Q: The target is a helix-hairpin-helix domain-containing protein from Oceanospirillum sediminis: MWLILSCLLLSSGGALAETGPDQPKTEETQQSVATQTISINSATVNQLTLLKGIGIKKAERIVQYRTEHGPFKTLEAVTAVKGISLRIINQNREELTL

The starting antibody Fv, numbered sequentially along each chain, is: VH: QVQLQESGPGLVKPSETLSLTCAVSGYSISSMYYLGWIRQPPGKGLEWIGSIFSSGSTYYNPSLKSRVTISVDTSKNQFSLKLSSVTAADTAVYYCAGMNEERLYKYNWGQGTLVTVSS VL: QSVLTQPPSVSAAPGQKVTISCSGSSSNIGIFDVSWYQQLPGTAPKRLIYDDEPADSGIPDRFSGSKSGTSATLGITGLQTGDEADYYCGTLDSSQNRVFGGGTKLEIK

Structure prediction before any mutation:
Amino acid sequence: MWLILSCLLLSSGGALAETGPDQPKTEETQQSVATQTISINSATVNQLTLLKGIGIKKAERIVQYRTEHGPFKTLEAVTAVKGISLRIINQNREELTL
Amino acid sequence: QVQLQESGPGLVKPSETLSLTCAVSGYSISSMYYLGWIRQPPGKGLEWIGSIFSSGSTYYNPSLKSRVTISVDTSKNQFSLKLSSVTAADTAVYYCAGMNEERLYKYNWGQGTLVTVSS
Amino acid sequence: QSVLTQPPSVSAAPGQKVTISCSGSSSNIGIFDVSWYQQLPGTAPKRLIYDDEPADSGIPDRFSGSKSGTSATLGITGLQTGDEADYYCGTLDSSQNRVFGGGTKLEIK
């Protein structure tokens, strides 16, 4: 699906950045899911820093890990990255996808 | 225990295509996290050639990108390297490498195979 | 020339300590963690250290890694004759390509 090395260099996941909440409640739900979902396997460093508990250094380590070790097969596998705890992953579960 | 082993011709003529295969045993290649090729010219350091994931997606060293193809054959549990239009500068020991463990930073390396490009 | 700069060789006696340096830039070591690889004579390289941690459960604790700014250091204490090898540092550049140092030959005298 996503390529670790090329995805890390060329990939862009969905941005967590809000596209603007100018839609009805139903569209806000769809819009929030679509605009706030960040792919752990393709997101850029900048996109990853939008996650709670993930600053620049942790984002760089996520990118480095998937570049060197391949895509994560589960969100829990991201805890293999130095400084990433299961707590950090759980805080962001609604915003994260593979 | 996962093992990787390179195979292919040890001698390739200039302008031809270098073709190597890495056989993976003891583990399914479709379950590995990283598959890649690295080379080492005699008496020199390591150079990353490229990588491939189980999804089929490939990434190449920009200096080699126009000449390199890496592919996987899951039915044979193998992956391969093709490097076209070789010159004497491509003479090196070629290593395949891969990772099969999620929680360690360990790479599994093949033994390496010397490929000589000679006219 | 290698993207990362290492001394060509270092030497020390058995039981002593040695350090091997790896110099890079803000576009590689300044961003990404450094790994250290050991290549024993006639063998494939083996990753010893990722950043400041052993890369595998069998790596002796006398091997250590550290990084400051754009430079990284491999430390080896209690040198043994079996440590005689080539040592490489490696990391990513800002385009996420893998880059390596030129290697350092450790001689045990």

A: None of these binders has been made or tested; all structures and binding effects are computed predictions.

Q: Heavy-chain Y34 in CDR-H1 rests on target H69, and light-chain F32 in CDR-L1 on target Q64. Would a heavy-chain Y34→T/light-chain F32→W mutant be predicted to lose its grip?

A: No, its predicted grip tightens, and it becomes the working design. T34 still touches H69, while W32 covers target E60, V63 and Q64. The larger ring plausibly fits more of that helix, though either mutation could supply the gain.

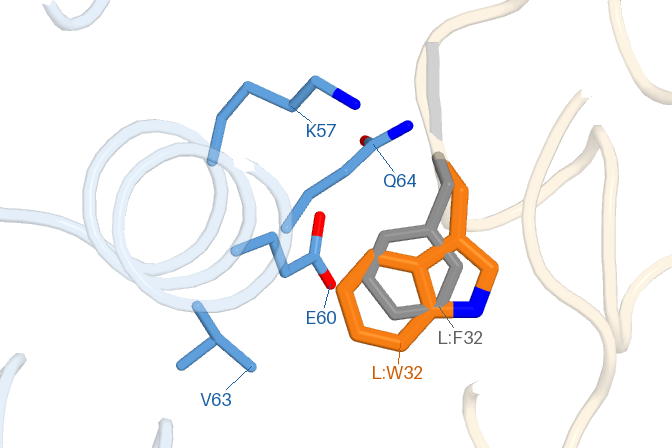
Light-chain F32→W beside target E60, V63 and Q64, with the old side chain gray, the new one orange and target residues blue. Dashes in these pictures mark polar contacts in a single prediction; the description keeps to bonds found in a majority of the models.

Q: Heavy-chain F53 in CDR-H2 lies against target H69, G70 and P71. Heavy-chain Y107 in CDR-H3 touches H69 and hydrogen-bonds to the target's E68 backbone. Which way, if any, does F53→L/Y107→W move predicted binding?

A: Downward, so the working design stays. No reliable pose emerges. Leucine may cover the target loop less well, or tryptophan may crowd H69.

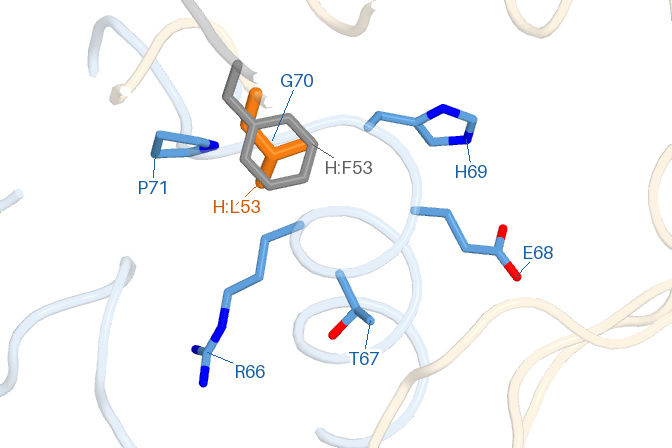
Heavy-chain F53→L overlaid on the earlier pose, near target H69, G70 and P71.

Q: Heavy-chain T34 touches target H69, heavy-chain R103 grazes target T79 and A80, and light-chain D52 pairs with target K82. Assume heavy-chain T34→L/R103→E and light-chain D52→E are introduced. Is binding predicted to drop?

A: Yes, steeply. The binder's placement becomes uncertain, so added bulk, reversed charge and a longer acid all remain suspects.

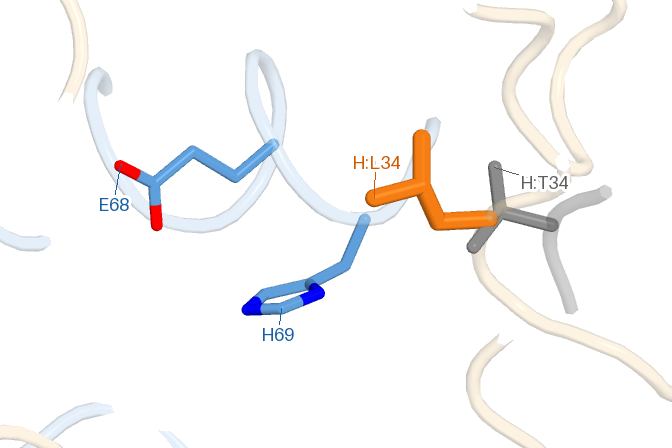
Heavy-chain T34→L overlaid on the earlier pose, near target E68 and H69.

Q: Light-chain Q96 in CDR-L3 hydrogen-bonds to target T67. Does Q96→E improve predicted binding?

A: No, it makes it worse. The hydrogen bond survives, so the contacts don't explain this. Perhaps a negative charge is unwelcome on a helix carrying target E68.

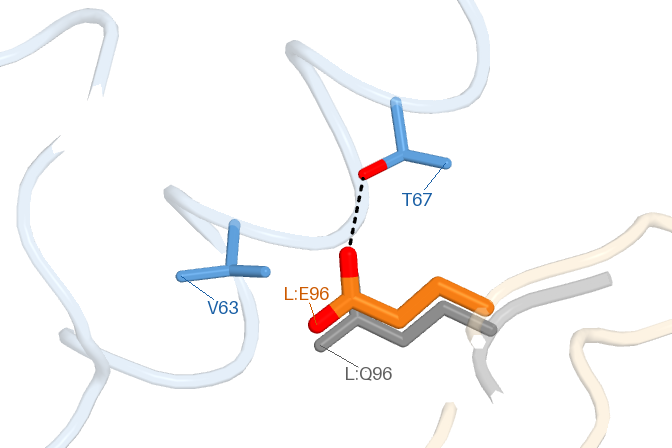
Light-chain Q96→E beside target V63 and T67.

Q: Heavy-chain Y33 in CDR-H1 leans on target K73. Would Y33→K loosen the modelled grip?

A: No, the modelled grip tightens greatly, and this is the new working design. K33 lies along target Y65 and H69 and hydrogen-bonds to the backbone of G70 and P71. Lysine's long, flexible chain probably lets its amine reach carbonyl oxygens in the loop following the helix.

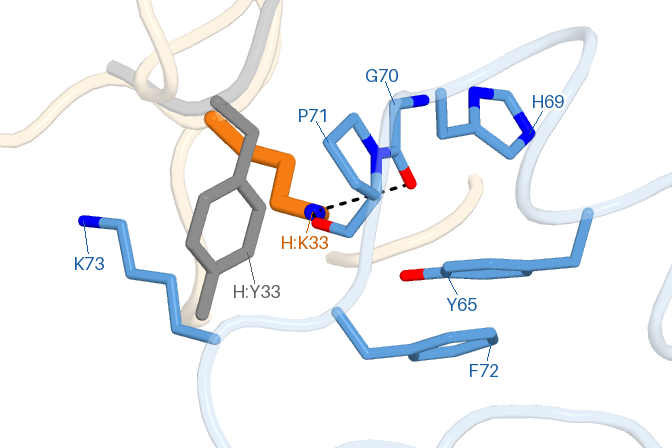
Heavy-chain Y33→K among target Y65, H69, G70, P71 and K73.

Q: Heavy-chain T34 now hydrogen-bonds to the target's H69 backbone, and heavy-chain F53 spans target E68 through P71. In what direction does T34→S/F53→Q shift computed binding?

A: Downward. S34 touches H69 without the hydrogen bond. Q53 bonds to the target's R66 backbone and keeps G70 and P71, but leaves E68 and H69. That exchange looks unfavorable, though the two effects can't be separated.

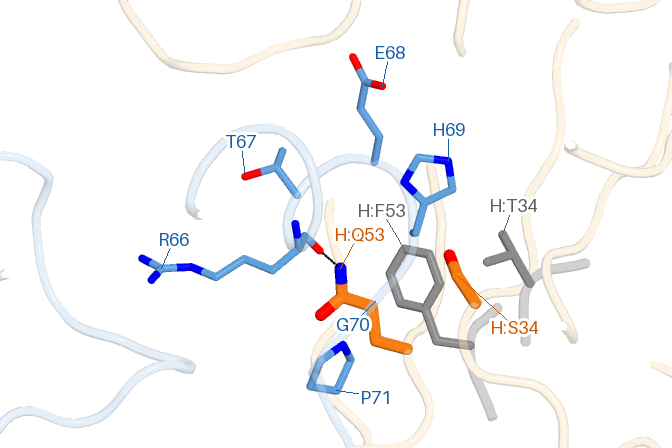
Heavy-chain T34→S/F53→Q beside the target stretch from R66 to P71.

Q: Heavy-chain F53 covers that same stretch, heavy-chain Y107 hydrogen-bonds to target H69, and light-chain D51 forms salt bridges with target R61 and K82. With heavy-chain F53→W/Y107→R and light-chain D51→N, is binding expected to fall?

A: Yes, it is expected to fall. The binder shifts: W53 sits on target R66, G70 and P71, R107 only brushes H69, and uncharged N51 has no lasting partner. Any of these could contribute.

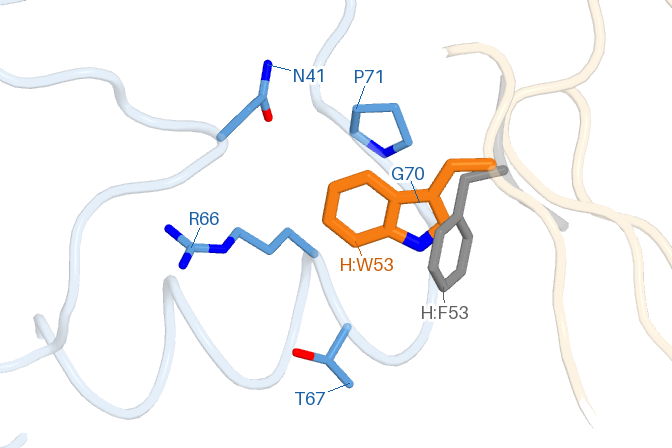
Heavy-chain F53→W near target R66, G70 and P71, with the old binder overlaid on the new pose.

Q: Does T34→Y, restoring the original heavy-chain tyrosine where threonine bonds to the target's H69 backbone, help predicted binding?

A: No, it makes it much worse. Y34 presses on target E68 and H69 without that bond, and heavy-chain F53 loses contact with both. With heavy-chain K33 present, the site seems to suit a small hydroxyl-bearing residue, and the ring may crowd its neighbors.

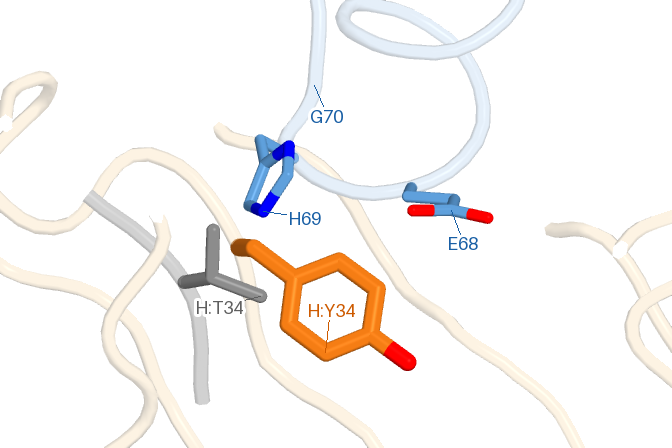
Heavy-chain T34→Y beside target E68, H69 and G70.

Q: Heavy-chain Y107 holds target H69. Light-chain I31 in CDR-L1 touches target E60, and its backbone bonds to target K57. Would heavy-chain Y107→D/light-chain I31→L weaken the predicted hold?

A: Yes, greatly. D107 finds no stable contact, and L31 keeps E60 but loses the K57 bond. Aspartate may be too short to reach H69, though the leucine could share the blame.

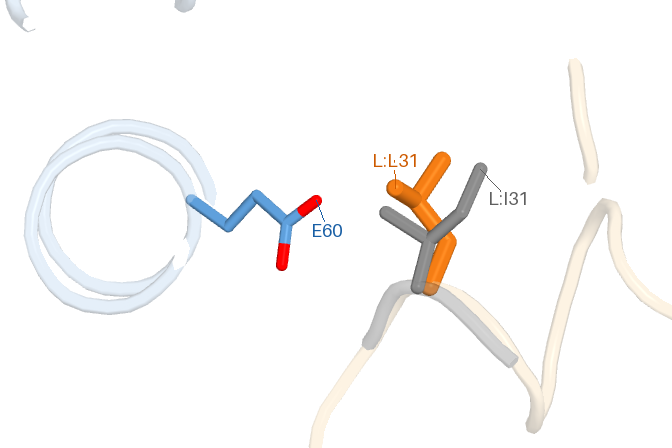
Light-chain I31→L beside target E60.

Q: Heavy-chain K33 bonds to the backbone of target G70 and P71, and heavy-chain Y107 to target H69. Where does K33→P/Y107→D take modelled binding?

A: Far downward. The pose moves, P33 hardly meets H69, and D107 again lacks a partner. Proline cannot donate lysine's hydrogen bonds, which probably matters, but its effect is mixed with aspartate's.

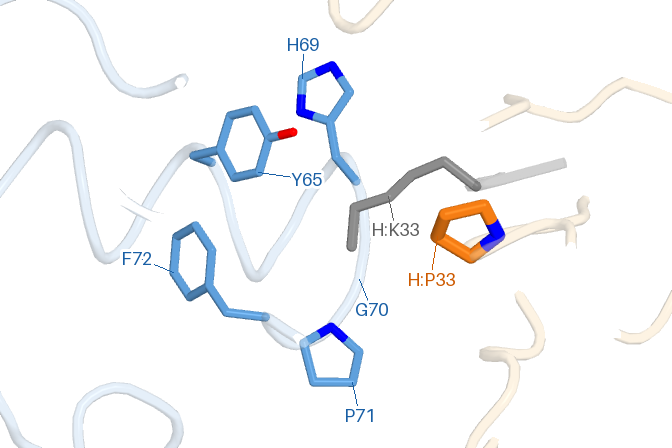
Heavy-chain K33→P near target Y65, H69, G70 and P71.

Q: Suppose light-chain I31, which contacts target K57 and E60, undergoes I31→N alone. Is binding predicted to drop?

A: Yes, it is predicted to drop. N31 only skims both residues. Isoleucine's branched, nonpolar side chain may sit better against E60's carbon stem and help position the backbone.

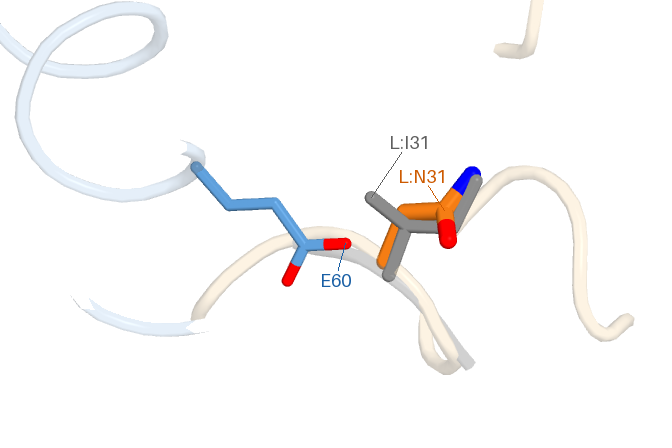
Light-chain I31→N near target E60, with the old binder overlaid on the new pose.

Q: Light-chain L92 in CDR-L3 nestles against target Q64, T67 and E68, while heavy-chain Y107 meets target H69. Does heavy-chain Y107→H/light-chain L92→T improve computed binding?

A: No, it makes it far worse, with no dependable pose. Both replacements are smaller and could leave gaps against the helix, but that is conjecture.

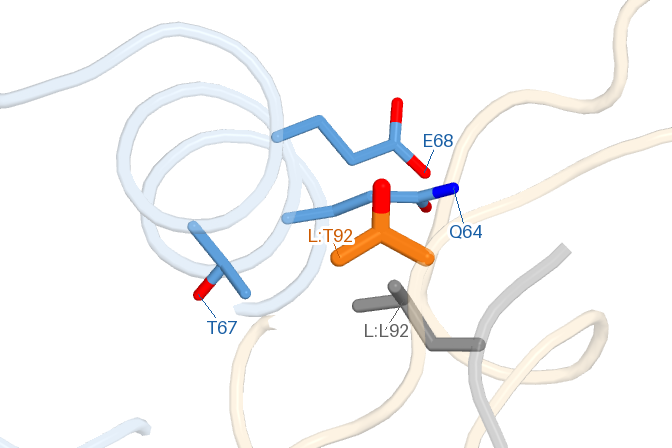
Light-chain L92→T overlaid on the earlier pose, near target Q64, T67 and E68.

Q: F53→Y adds just a hydroxyl to the heavy-chain ring covering target E68 through P71. Would the predicted grip loosen?

A: Yes, it would. Y53 bonds to the target's T67 backbone and retains G70 and P71, but gives up E68 and H69. Satisfying the hydroxyl may draw the ring from its best position.

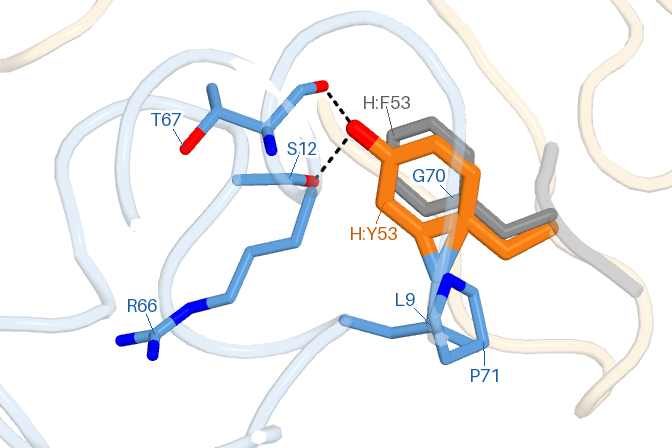
Heavy-chain F53→Y near target T67, G70 and P71, with the old binder overlaid on the new pose.

Q: Light-chain D33 forms salt bridges with target K57 and R61, and its backbone bonds to target Q64. Light-chain E53 pairs with target K82. Which way does D33→N/E53→G move predicted binding?

A: Sharply downward. The binder shifts, N33 keeps only the backbone bond, and G53 scarcely reaches K82. Removing both acids may weaken attraction to these basic residues, without showing that each is needed.

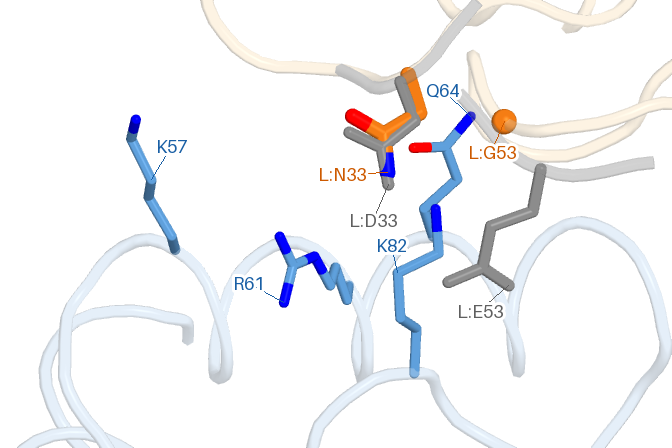
Light-chain D33→N/E53→G near target K57, R61, Q64 and K82.

Q: Heavy-chain F53 lies over target E68 through P71, and light-chain framework residue Y50 grazes target R61 and Q64. Given heavy-chain F53→L/light-chain Y50→N, is binding expected to decline?

A: Yes, a large decline is expected. No trustworthy pose appears, as with the earlier mutant containing L53. That casts suspicion on leucine, but it has a companion mutation both times.

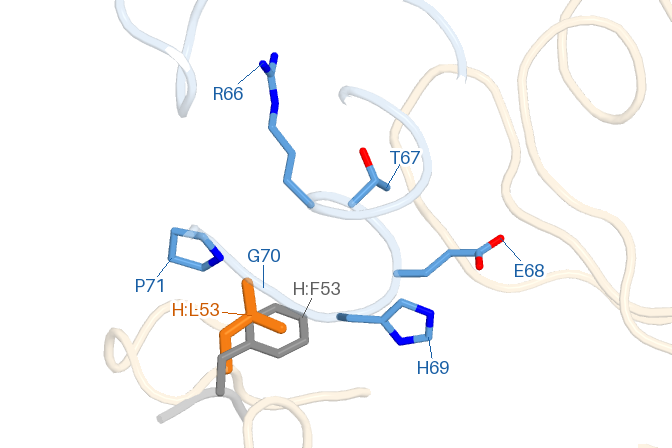
Heavy-chain F53→L overlaid on the earlier pose, near target E68, H69, G70 and P71.

Q: Heavy-chain S55 in CDR-H2 touches target P71, heavy-chain R103 has no steady partner, and light-chain D33 engages target K57, R61 and Q64. Does heavy-chain S55→W/R103→S with light-chain D33→G improve predicted binding?

A: Yes, and all three mutations enter the working design. W55 spreads over target P71 and K73, S103 brushes target Y65, and G33 keeps the backbone bond to Q64. Heavy-chain E101 also reaches K73, while heavy-chain Y107 leaves H69. Tryptophan's broad face may help, though no mutation is isolated. D33's salt bridges are evidently dispensable in this combination.

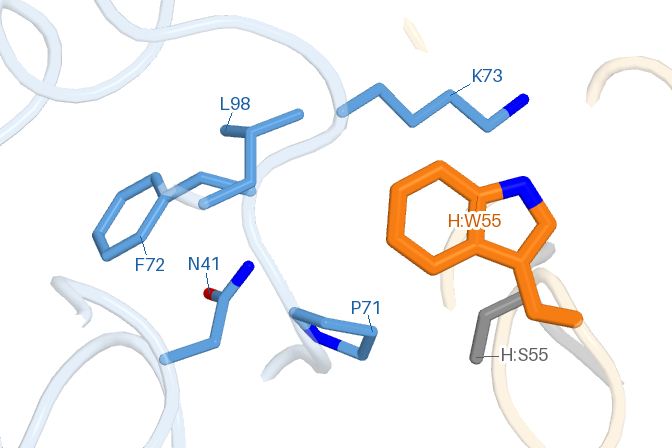
Heavy-chain S55→W beside target P71, F72 and K73.

Q: Heavy-chain S103 lightly touches target Y65, and light-chain L92 fits against target Q64, T67 and E68. Would heavy-chain S103→N/light-chain L92→Y lose grip in the predictions?

A: Yes, its predicted grip loosens greatly, and its pose is unresolved. Both smaller and larger replacements for L92 accompany losses, suggesting a close fit, although neither comes alone.

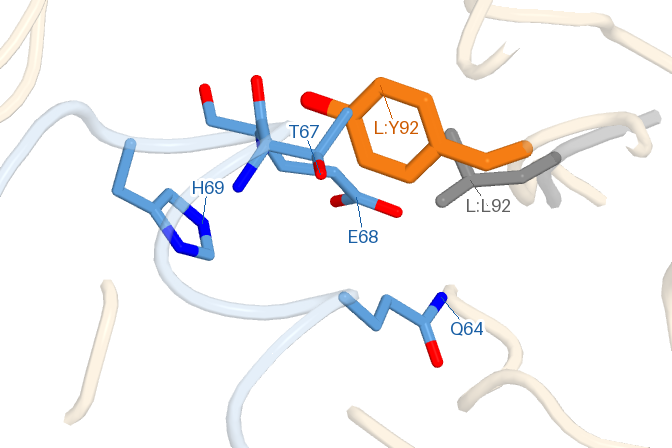
Light-chain L92→Y overlaid on the earlier pose, near target Q64, T67 and E68.

Q: Light-chain Y50 now rests against target Y65 and H69. In what direction does Y50→I move modelled binding?

A: Far downward, leaving no credible pose. This mutation stands alone, so the framework tyrosine appears important, perhaps because isoleucine cannot reproduce its flat surface against those target rings.

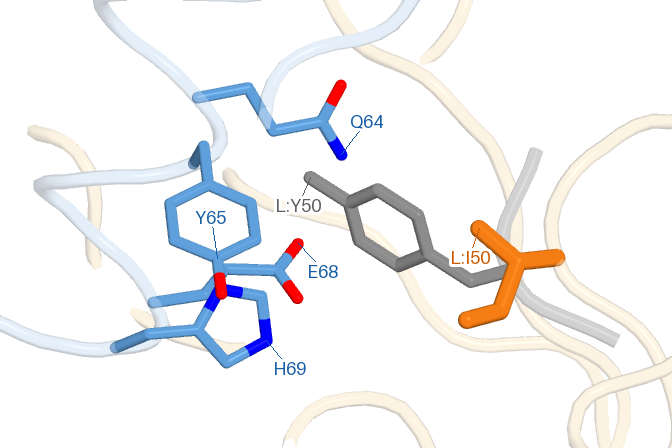
Light-chain Y50→I overlaid on the earlier pose, near target Y65 and H69.

Q: Which design comes out best overall?

A: It combines heavy-chain Y33→K/Y34→T/S55→W/R103→S with light-chain F32→W/D33→G. Its predicted binding is far better than the start's, and its interface is modelled with confidence: VH: QVQLQESGPGLVKPSETLSLTCAVSGYSISSMKTLGWIRQPPGKGLEWIGSIFSWGSTYYNPSLKSRVTISVDTSKNQFSLKLSSVTAADTAVYYCAGMNEESLYKYNWGQGTLVTVSS VL: QSVLTQPPSVSAAPGQKVTISCSGSSSNIGIWGVSWYQQLPGTAPKRLIYDDEPADSGIPDRFSGSKSGTSATLGITGLQTGDEADYYCGTLDSSQNRVFGGGTKLEIK

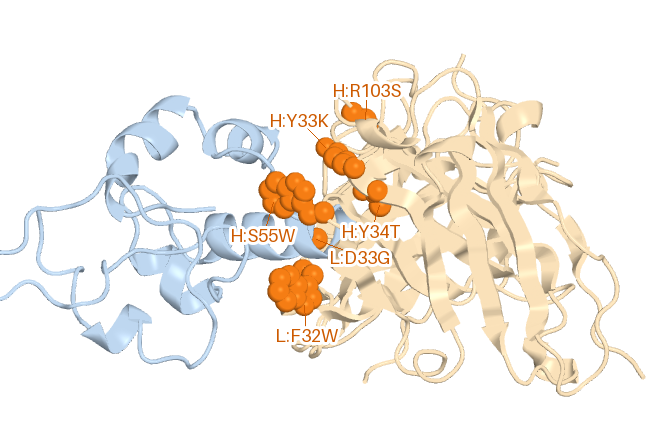
The whole final complex, with the target pale blue, the binder pale orange and side chains that differ from the start as orange spheres.

Q: What does this target want from a binder?

A: The predictions favor a close fit to the target's helix from E60 to H69 and the following loop through K73. Single mutations give the clearest evidence. On the heavy chain, they favor lysine at 33, which finally hydrogen-bonds to target Y65, threonine at 34 for the H69 backbone, and phenylalanine at 53 across E68 to P71. On the light chain, they favor isoleucine at 31 against target E60, neutral glutamine at 96 for T67, and tyrosine at 50 against Y65 and H69.

Combined mutations give weaker support to light-chain W32 and L92 along the helix, and heavy-chain W55 over target P71 and K73. The final model also pairs light-chain D52 and E53 with target K82, light-chain R47 and R98 with target E68, and heavy-chain E101 with target K73.

The predictions disfavor tyrosine at heavy-chain 33, 34 or 53, and light-chain N31, E96 or I50. They also suggest caution about trading close packing for a new hydrogen bond, since the heavy-chain 53 mutants that make that exchange both fare worse.